Our target is a ubiquitin-like domain-containing protein from Eubacteriales, possibly just one domain of it: MILVDVYIPAVDQTYDFRLEESCCPDVITGEICEMAEQKEQMIPGKKEQLLLFDASTGRMLLRDRTLTENGVADGHLLIMV

We start from this 73-residue minibinder: SKNLSALLEKRKRRKKFMKIIKEAAKYYKEAKEEFSEDEIEMFQRRMEAALNFLEALEEQDEEMLEELEEEEN

Predicted complex (target, then binder):
């Protein structure tokens, strides 16, 4: 399990996630979209088009790799655009 | 007041993120081995769109900040 913070400019909010290291980025974008829907917040675009940037490493996440294969570690800050 | 402090803290965090986004968009213009040019362009466009949205929020909050400061004076 790793803890990551995800900042979402479209709603100007940061959310904390506790995730399995073997997760792919689509898990994060999917959970954020579900959470936004429950809060009646709108995130522009389709969830398949959302991108994650790891501000701690300076790298965009590749969708076909796990979080740890992308270099995401505990305490990292991600930005979803 | 509590409202003013909350707004100032939110704006401080937003400005930090805006700086990170701006630097990331600039950095990726210099090409990466792991991404195609189309992927880099899409990343840059989405980062720029996010920055434009946050700039609009800053304009809104600057007006609100002026109102809250007047209420405390």
């Amino acid at each position: 399990m790793i803890l990551v913070d995800v900042y979402i400019p479209a709603v100007d909010q940061t959310y904390d996630f506790r995730l399995e290291e073997s997760c792919c980025p689509d898990v994060i974008t999917g959970e954020i979209c579900e959470m936004a829907e429950q809060k009646e917040q709108m995130i522009p675009g389709k969830k398949e088009q959302l991108l994650l940037f790891d501000a701690s490493t300076g790298r965009m996440l590749l969708r076909d790799r796990t979080l740890t294969e992308n270099g995401v570690a505990d305490g990292h800050l991600l930005i979803m655009v | 007041s509590k409202n003013l402090s909350a707004l100032l803290e939110k704006r401080k965090r937003r400005k930090k993120f805006m700086k990170i986004i701006k630097e990331a968009a600039k950095y990726y213009k210099e090409a990466k081995e792991e991404f195609s040019e189309d992927e880099i362009e899409m990343f840059q466009r989405r980062m720029e769109a996010a920055l434009n949205f946050l700039e609009a929020l800053e304009e809104q909050d600057e007006e609100m900040l002026e109102e809250l400061e007047e209420e405390e004076n």

The site is a largely hydrophobic surface of strands and loops. The binder's first helix lies across target Tyr7, Leu77 and Ile79, its connecting loop meets Met60 and Leu62, and its second helix covers Leu51, Phe53, Val81 and Pro9. At the edges, target Asp12 and Arg59 form salt bridges with the binder.

All the structures and binding outcomes here come from computation, and none has been measured. Every mutation is in the binder, and each candidate is built from and compared with the working design, our best so far.

## Candidate 1

With p.Tyr28Val, p.Arg46Met and p.Leu57Ile, the candidate ranks lower. In the second helix, binder Arg46 hydrogen-bonds to the backbone of target Gln49 and Val81. Methionine still packs against Val81 but cannot donate those bonds, a plausible cost. Positions 28 and 57 also lose touch with the target.

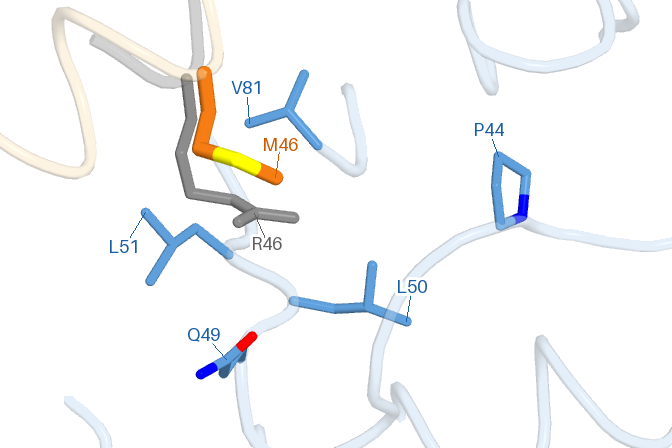
p.Arg46Met beside target Gln49, Leu51 and Val81, with the old side chain gray, the new one orange and the target blue. Throughout, dashed lines are the polar contacts of just the one model drawn; the text follows the consensus of the predictions, so the two can differ.

## Candidate 2

Together, p.Ile21Glu and p.Phe53Leu are expected to hurt badly. Binder Ile21 rests on target Ile79, whereas glutamate, poorly suited to that oily surface, finds no lasting partner. In the second helix, the smaller leucine keeps target Ala10 but loses Pro9.

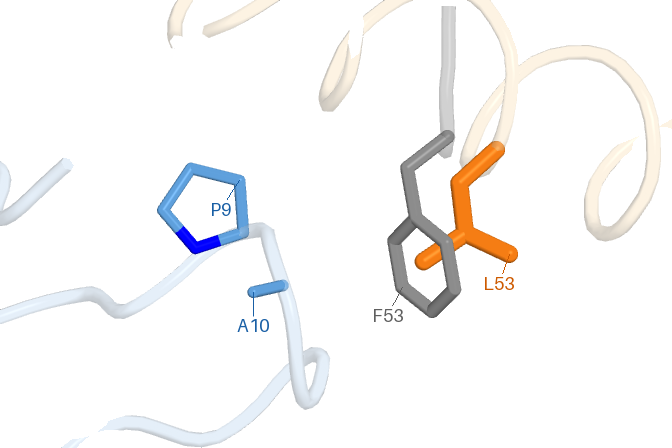
p.Phe53Leu with target Pro9 and Ala10.

## Candidate 3

Next come p.Arg14Pro and p.Tyr28Met, which rank much lower. The binder can no longer be placed confidently. Proline removes the charge that pairs with target Asp12 and may disrupt the first helix, while the replaced tyrosine only grazes the target around Met60.

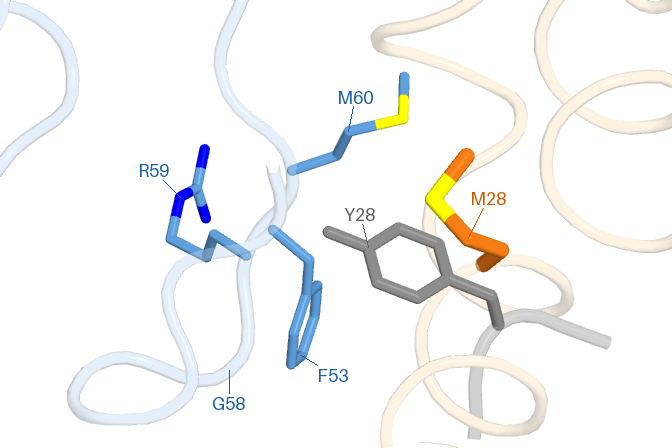
p.Tyr28Met near target Phe53, Gly58, Arg59 and Met60.

## Candidate 4

The pair p.Lys10Glu and p.Met42Phe is expected to hurt. Phenylalanine actually packs against target Gln49 and Leu51, where methionine merely brushes Leu51. However, glutamate replaces a positive charge near target Asp12 with a negative one, and repulsion may outweigh the added packing.

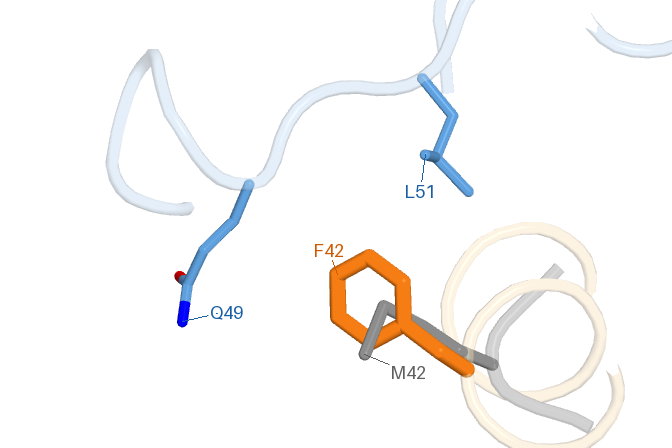
p.Met42Phe with target Gln49 and Leu51.

## Candidate 5

Combining p.Phe35Met, p.Glu39Leu and p.Leu54Phe gives a far lower rank. With no reliable docked structure, we know only what is disturbed: the loop's Phe35 on target Met60 and Leu62, Glu39 just reaching Met60, and Leu54 on target Pro9. The replacements are all hydrophobic, so shape may matter too.

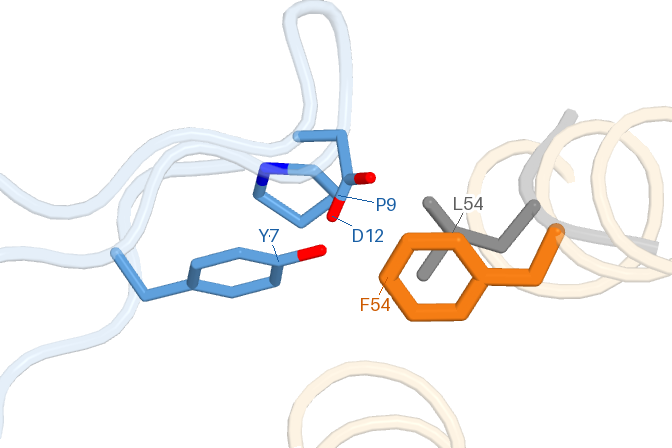
p.Leu54Phe near target Tyr7, Pro9 and Asp12.

## Candidate 6

Here p.Phe17Asn and p.Phe35Thr rank lower. Both trade an aromatic ring for a small polar group. Asn17 keeps target Tyr7 but loses Leu77, and Thr35 keeps target Met60 but loses Leu62. Binder Ile20 and Ile21 pick up new contacts, apparently without making up the difference.

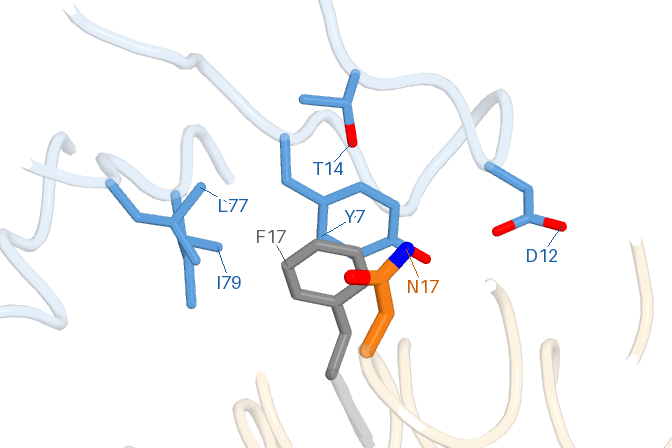
p.Phe17Asn among target Tyr7, Leu77 and Ile79.

## Candidate 7

We expect p.Arg14His, p.Phe35Gln and p.Glu39Thr to hurt severely. The binding arrangement becomes uncertain. Histidine is shorter than arginine and mostly neutral, making it a poorer partner for target Asp12, and glutamine offers little hydrophobic cover for Met60 and Leu62.

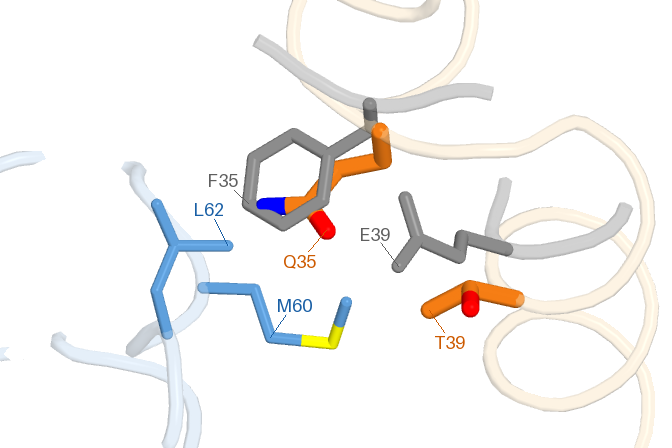
p.Phe35Gln and p.Glu39Thr near target Met60 and Leu62.

## Candidate 8

A candidate carrying p.Arg14Gln, p.Glu34Lys and p.Phe43Tyr ranks far lower. No trustworthy complex emerges. The first two mutations remove the charges that pair with target Asp12 and Arg59, and the third brings a hydroxyl to the hydrophobic patch of target Leu51, Phe53 and Met60. Any of them could be responsible.

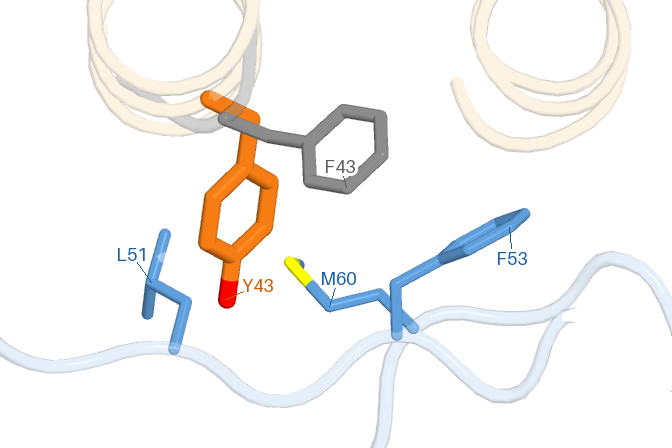
p.Phe43Tyr, laid onto the earlier design's pose, with target Leu51, Phe53 and Met60.

## Candidate 9

With p.Leu8Ile and p.Lys10Gln, the candidate ranks higher and becomes the working design. Lys10 only skims target Asp12, but glutamine's amide hydrogen-bonds to it, and binder Arg14 now packs against that aspartate too. This is the likelier explanation, since position 8 has no steady target contact either way, though neither mutation is tested alone.

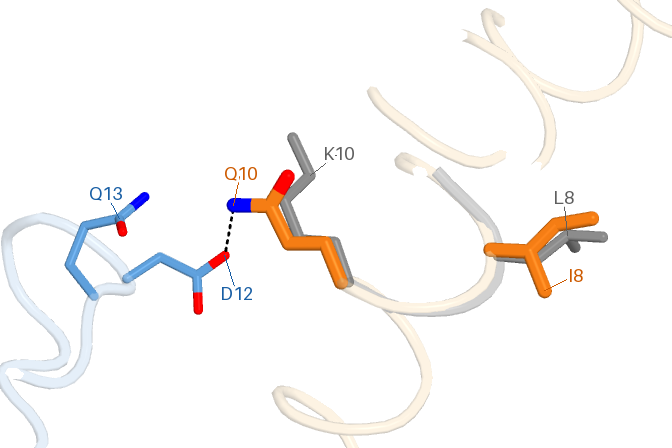
p.Lys10Gln and p.Leu8Ile, with target Asp12 and Gln13.

## Candidate 10

The trio p.Phe17Tyr, p.Leu54Tyr and p.Leu57Met is expected to hurt considerably. Tyr17 retains target Tyr7 and Leu77 and adds a hydrogen bond to Thr14. In the second helix, though, position 54 comes off target Tyr7 and Pro9, and position 57 off Asp12. Those losses seem the more probable cause.

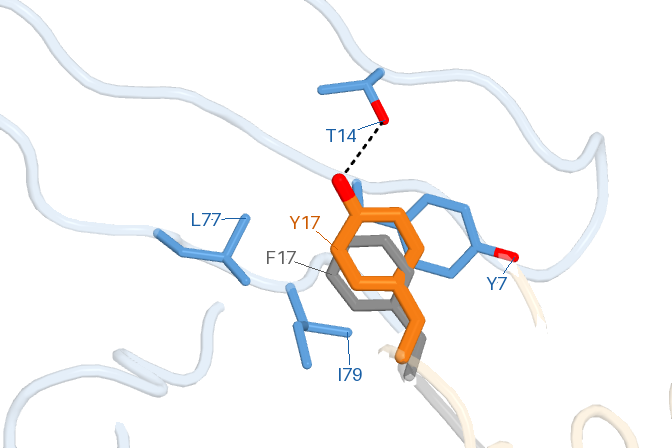
p.Phe17Tyr with target Tyr7, Thr14, Leu77 and Ile79.

## Candidate 11

Introducing p.Gln10Leu, p.Arg14Lys and p.Glu39Ser sends the rank much lower. The binder's position is unresolved. Leucine cannot hydrogen-bond to target Asp12, and lysine keeps arginine's charge but lacks its broad guanidinium group. Position 39 has little contact to lose, so suspicion falls on the aspartate's partners.

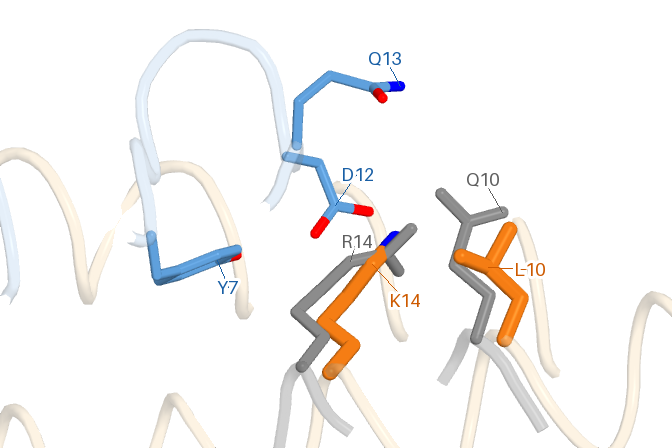
p.Arg14Lys and p.Gln10Leu near target Tyr7, Asp12 and Gln13.

## Candidate 12

For p.Arg14Asn with p.Leu54Ile, the rank is far lower. Again we get no dependable placement. Asparagine cannot form the salt bridge to target Asp12, and isoleucine, branching nearer the backbone, may fit target Tyr7 and Pro9 less well than leucine.

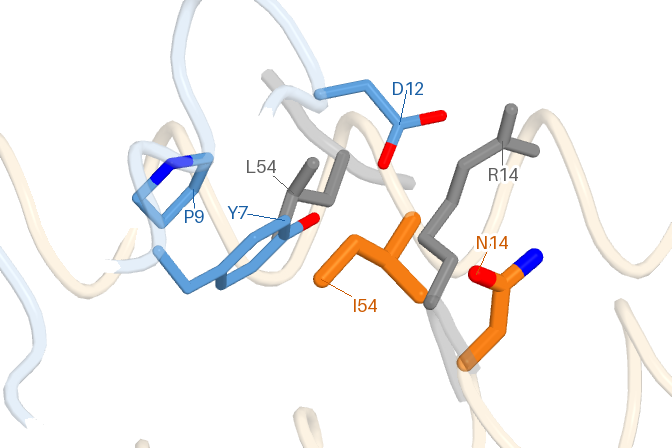
p.Leu54Ile and p.Arg14Asn near target Tyr7, Pro9 and Asp12.

## Candidate 13

Taken together, p.Asn3Glu, p.Met42Leu and p.Arg46Asn are expected to help, and all three enter the working design. Leu42 packs against target Gln49 and Leu51, which methionine hardly engages. Asn46 gives up arginine's packing on Leu51 but hydrogen-bonds to the backbone of both Gln49 and Val81, suggesting that a donor matters here more than a charge. Binder Phe43 gains Val81, while Tyr28 and Met47 lose some packing. Position 3 stays clear of the target, and credit belongs to the set.

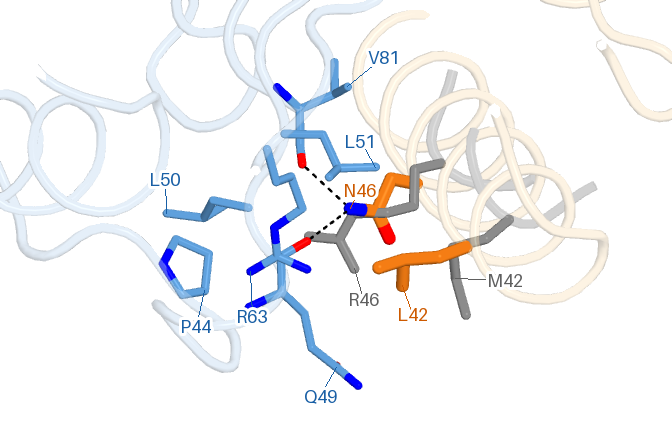
p.Arg46Asn and p.Met42Leu with target Gln49, Leu51 and Val81.

## Candidate 14

Now p.Phe17Asn, p.Glu30Ala and p.Glu39Thr rank much lower. Binder Phe17 spans target Tyr7, Leu77 and Ile79, but asparagine reaches only Tyr7. Hydrogen bonds from binder Gln10 to target Asp12 and from binder Tyr28 to the target Met60 backbone also vanish. Positions 30 and 39 make little or no contact, which points toward the missing ring.

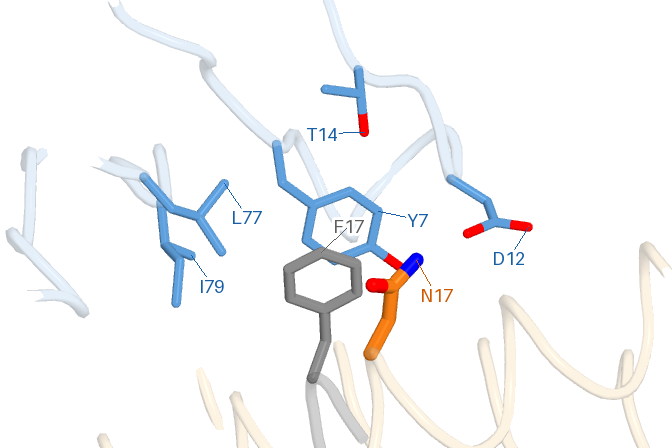
p.Phe17Asn with target Tyr7, Asp12, Leu77 and Ile79.

## Candidate 15

We expect p.Lys2Ala with p.Ala50Ser to hurt. Position 2 is off the interface, and serine sits on target Pro9 just as alanine does. Binder Phe17 loses target Ile79, but the contacts explain little. A hydroxyl may simply be unwelcome against proline's nonpolar ring.

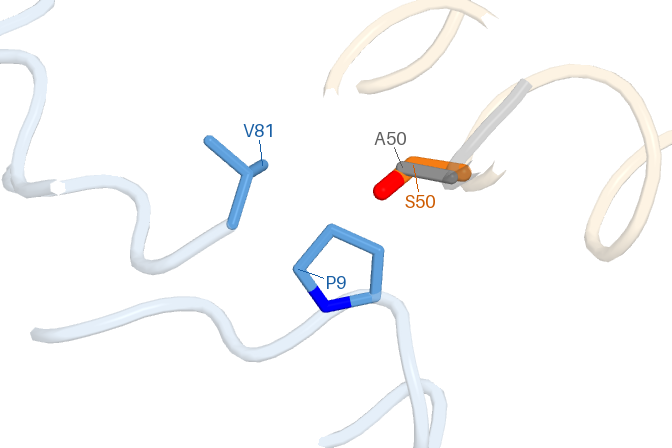
p.Ala50Ser with target Pro9 and Val81.

## Candidate 16

Pairing p.Phe17Asn with p.Ala50Ser ranks far lower. Ser50 still meets target Pro9, while Asn17 loses Leu77 and Ile79, and binder Gln10 loses its bond to target Asp12. The drop is larger than in the previous candidate, which shares the serine, again implicating position 17.

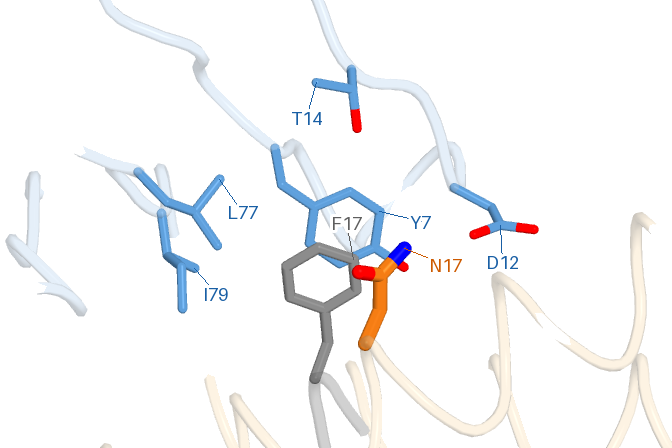
p.Phe17Asn beside target Tyr7, Thr14, Leu77 and Ile79.

## Candidate 17

The combination of p.Ala50Ser, p.Gln60Leu and p.Glu62Lys is expected to hurt. Binder positions 60 and 62 do not engage the target. Serine stays on target Pro9, but binder Phe17 slips off target Ile79 and Phe43 off Val81, hinting that this small change unsettles packing elsewhere.

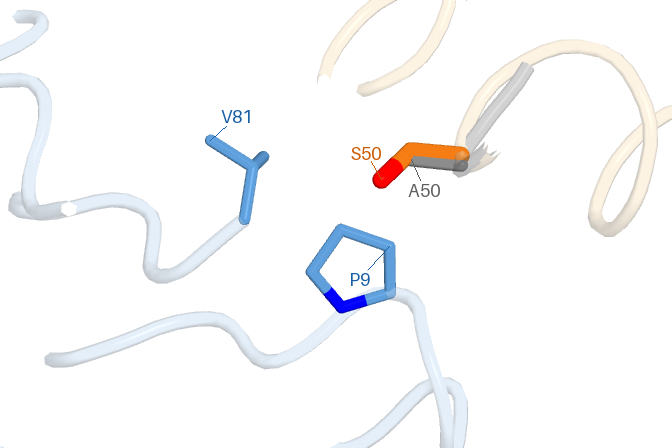
p.Ala50Ser near target Pro9 and Val81.

## Candidate 18

With p.Ala56Lys and p.Glu63Ile, the rank is about the same, and we keep the working design. Both positions are in the second helix and have no steady target contact before or after, which probably explains the tolerance.

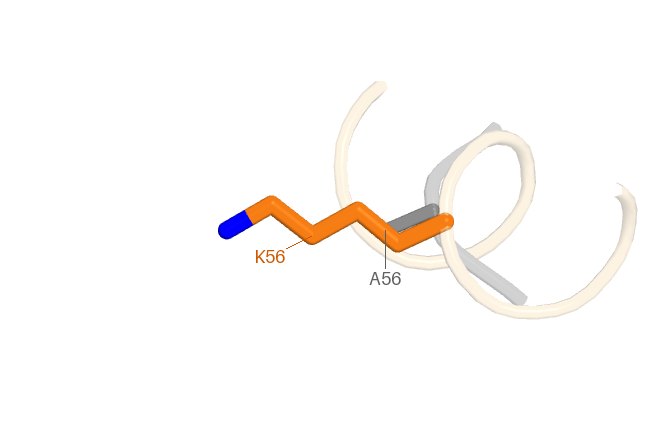
p.Ala56Lys, with no target residue close enough to draw.

## Candidate 19

The set p.Phe17Asn, p.Ile21Met and p.Tyr27Lys ranks much lower. Met21 extends from target Ile79 to Tyr7 and Pro9, Lys27 reaches target Gly58, and Asn17 hydrogen-bonds to target Asp12. Yet position 17 again loses Leu77 and Ile79, and binder Gln10 and Tyr28 lose their hydrogen bonds. The new contacts seem a poor substitute.

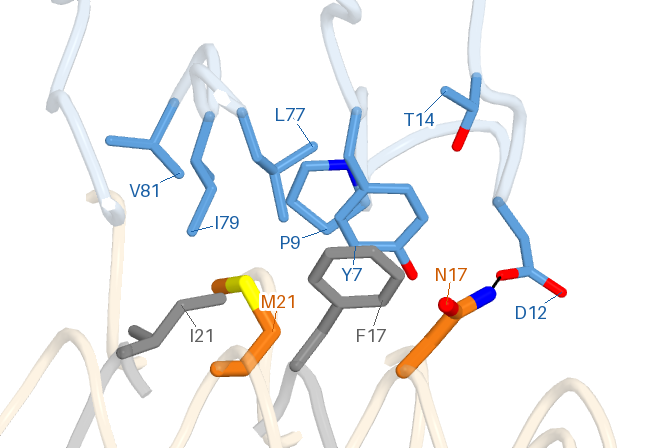
p.Phe17Asn and p.Ile21Met with target Tyr7, Pro9, Asp12, Leu77 and Ile79.

## What the target wants

The best design overall is candidate 13, which carries p.Asn3Glu, p.Leu8Ile, p.Lys10Gln, p.Met42Leu and p.Arg46Asn. It ranks higher than the start, and its interface is predicted with confidence.

Its sequence is: SKELSALIEQRKRRKKFMKIIKEAAKYYKEAKEEFSEDEIELFQRNMEAALNFLEALEEQDEEMLEELEEEEN

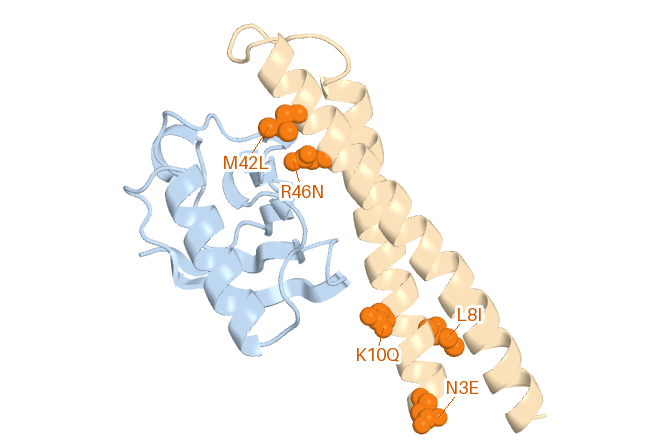
The final complex, with the target pale blue, the binder pale orange and side chains that differ from the start as orange spheres.

Because mutations always come in groups, advice on single positions is inference. The predictions favor hydrophobic cover across the site: binder Phe17 over target Tyr7, Leu77 and Ile79, Ile21 on Ile79, Phe35 on Met60 and Leu62, and Phe43 on Leu51, Phe53, Met60 and Val81. In the second helix, they also favor Leu42 against target Gln49 and Leu51, and a small nonpolar Ala50 on target Pro9, alongside binder Phe53 and Leu54.

At the edges, they favor hydrogen-bond donors. Binder Gln10 and Arg14 suit target Asp12, and every candidate that replaces this arginine loses a well-defined complex. Binder Asn46 suits the target backbone at Gln49 and Val81.

They argue against polar replacements at binder positions 17, 35 and 50, acidic ones at 10 and 21, and reshaping Leu54. Added contacts alone are not enough when that core packing or the pairing with target Asp12 gives way.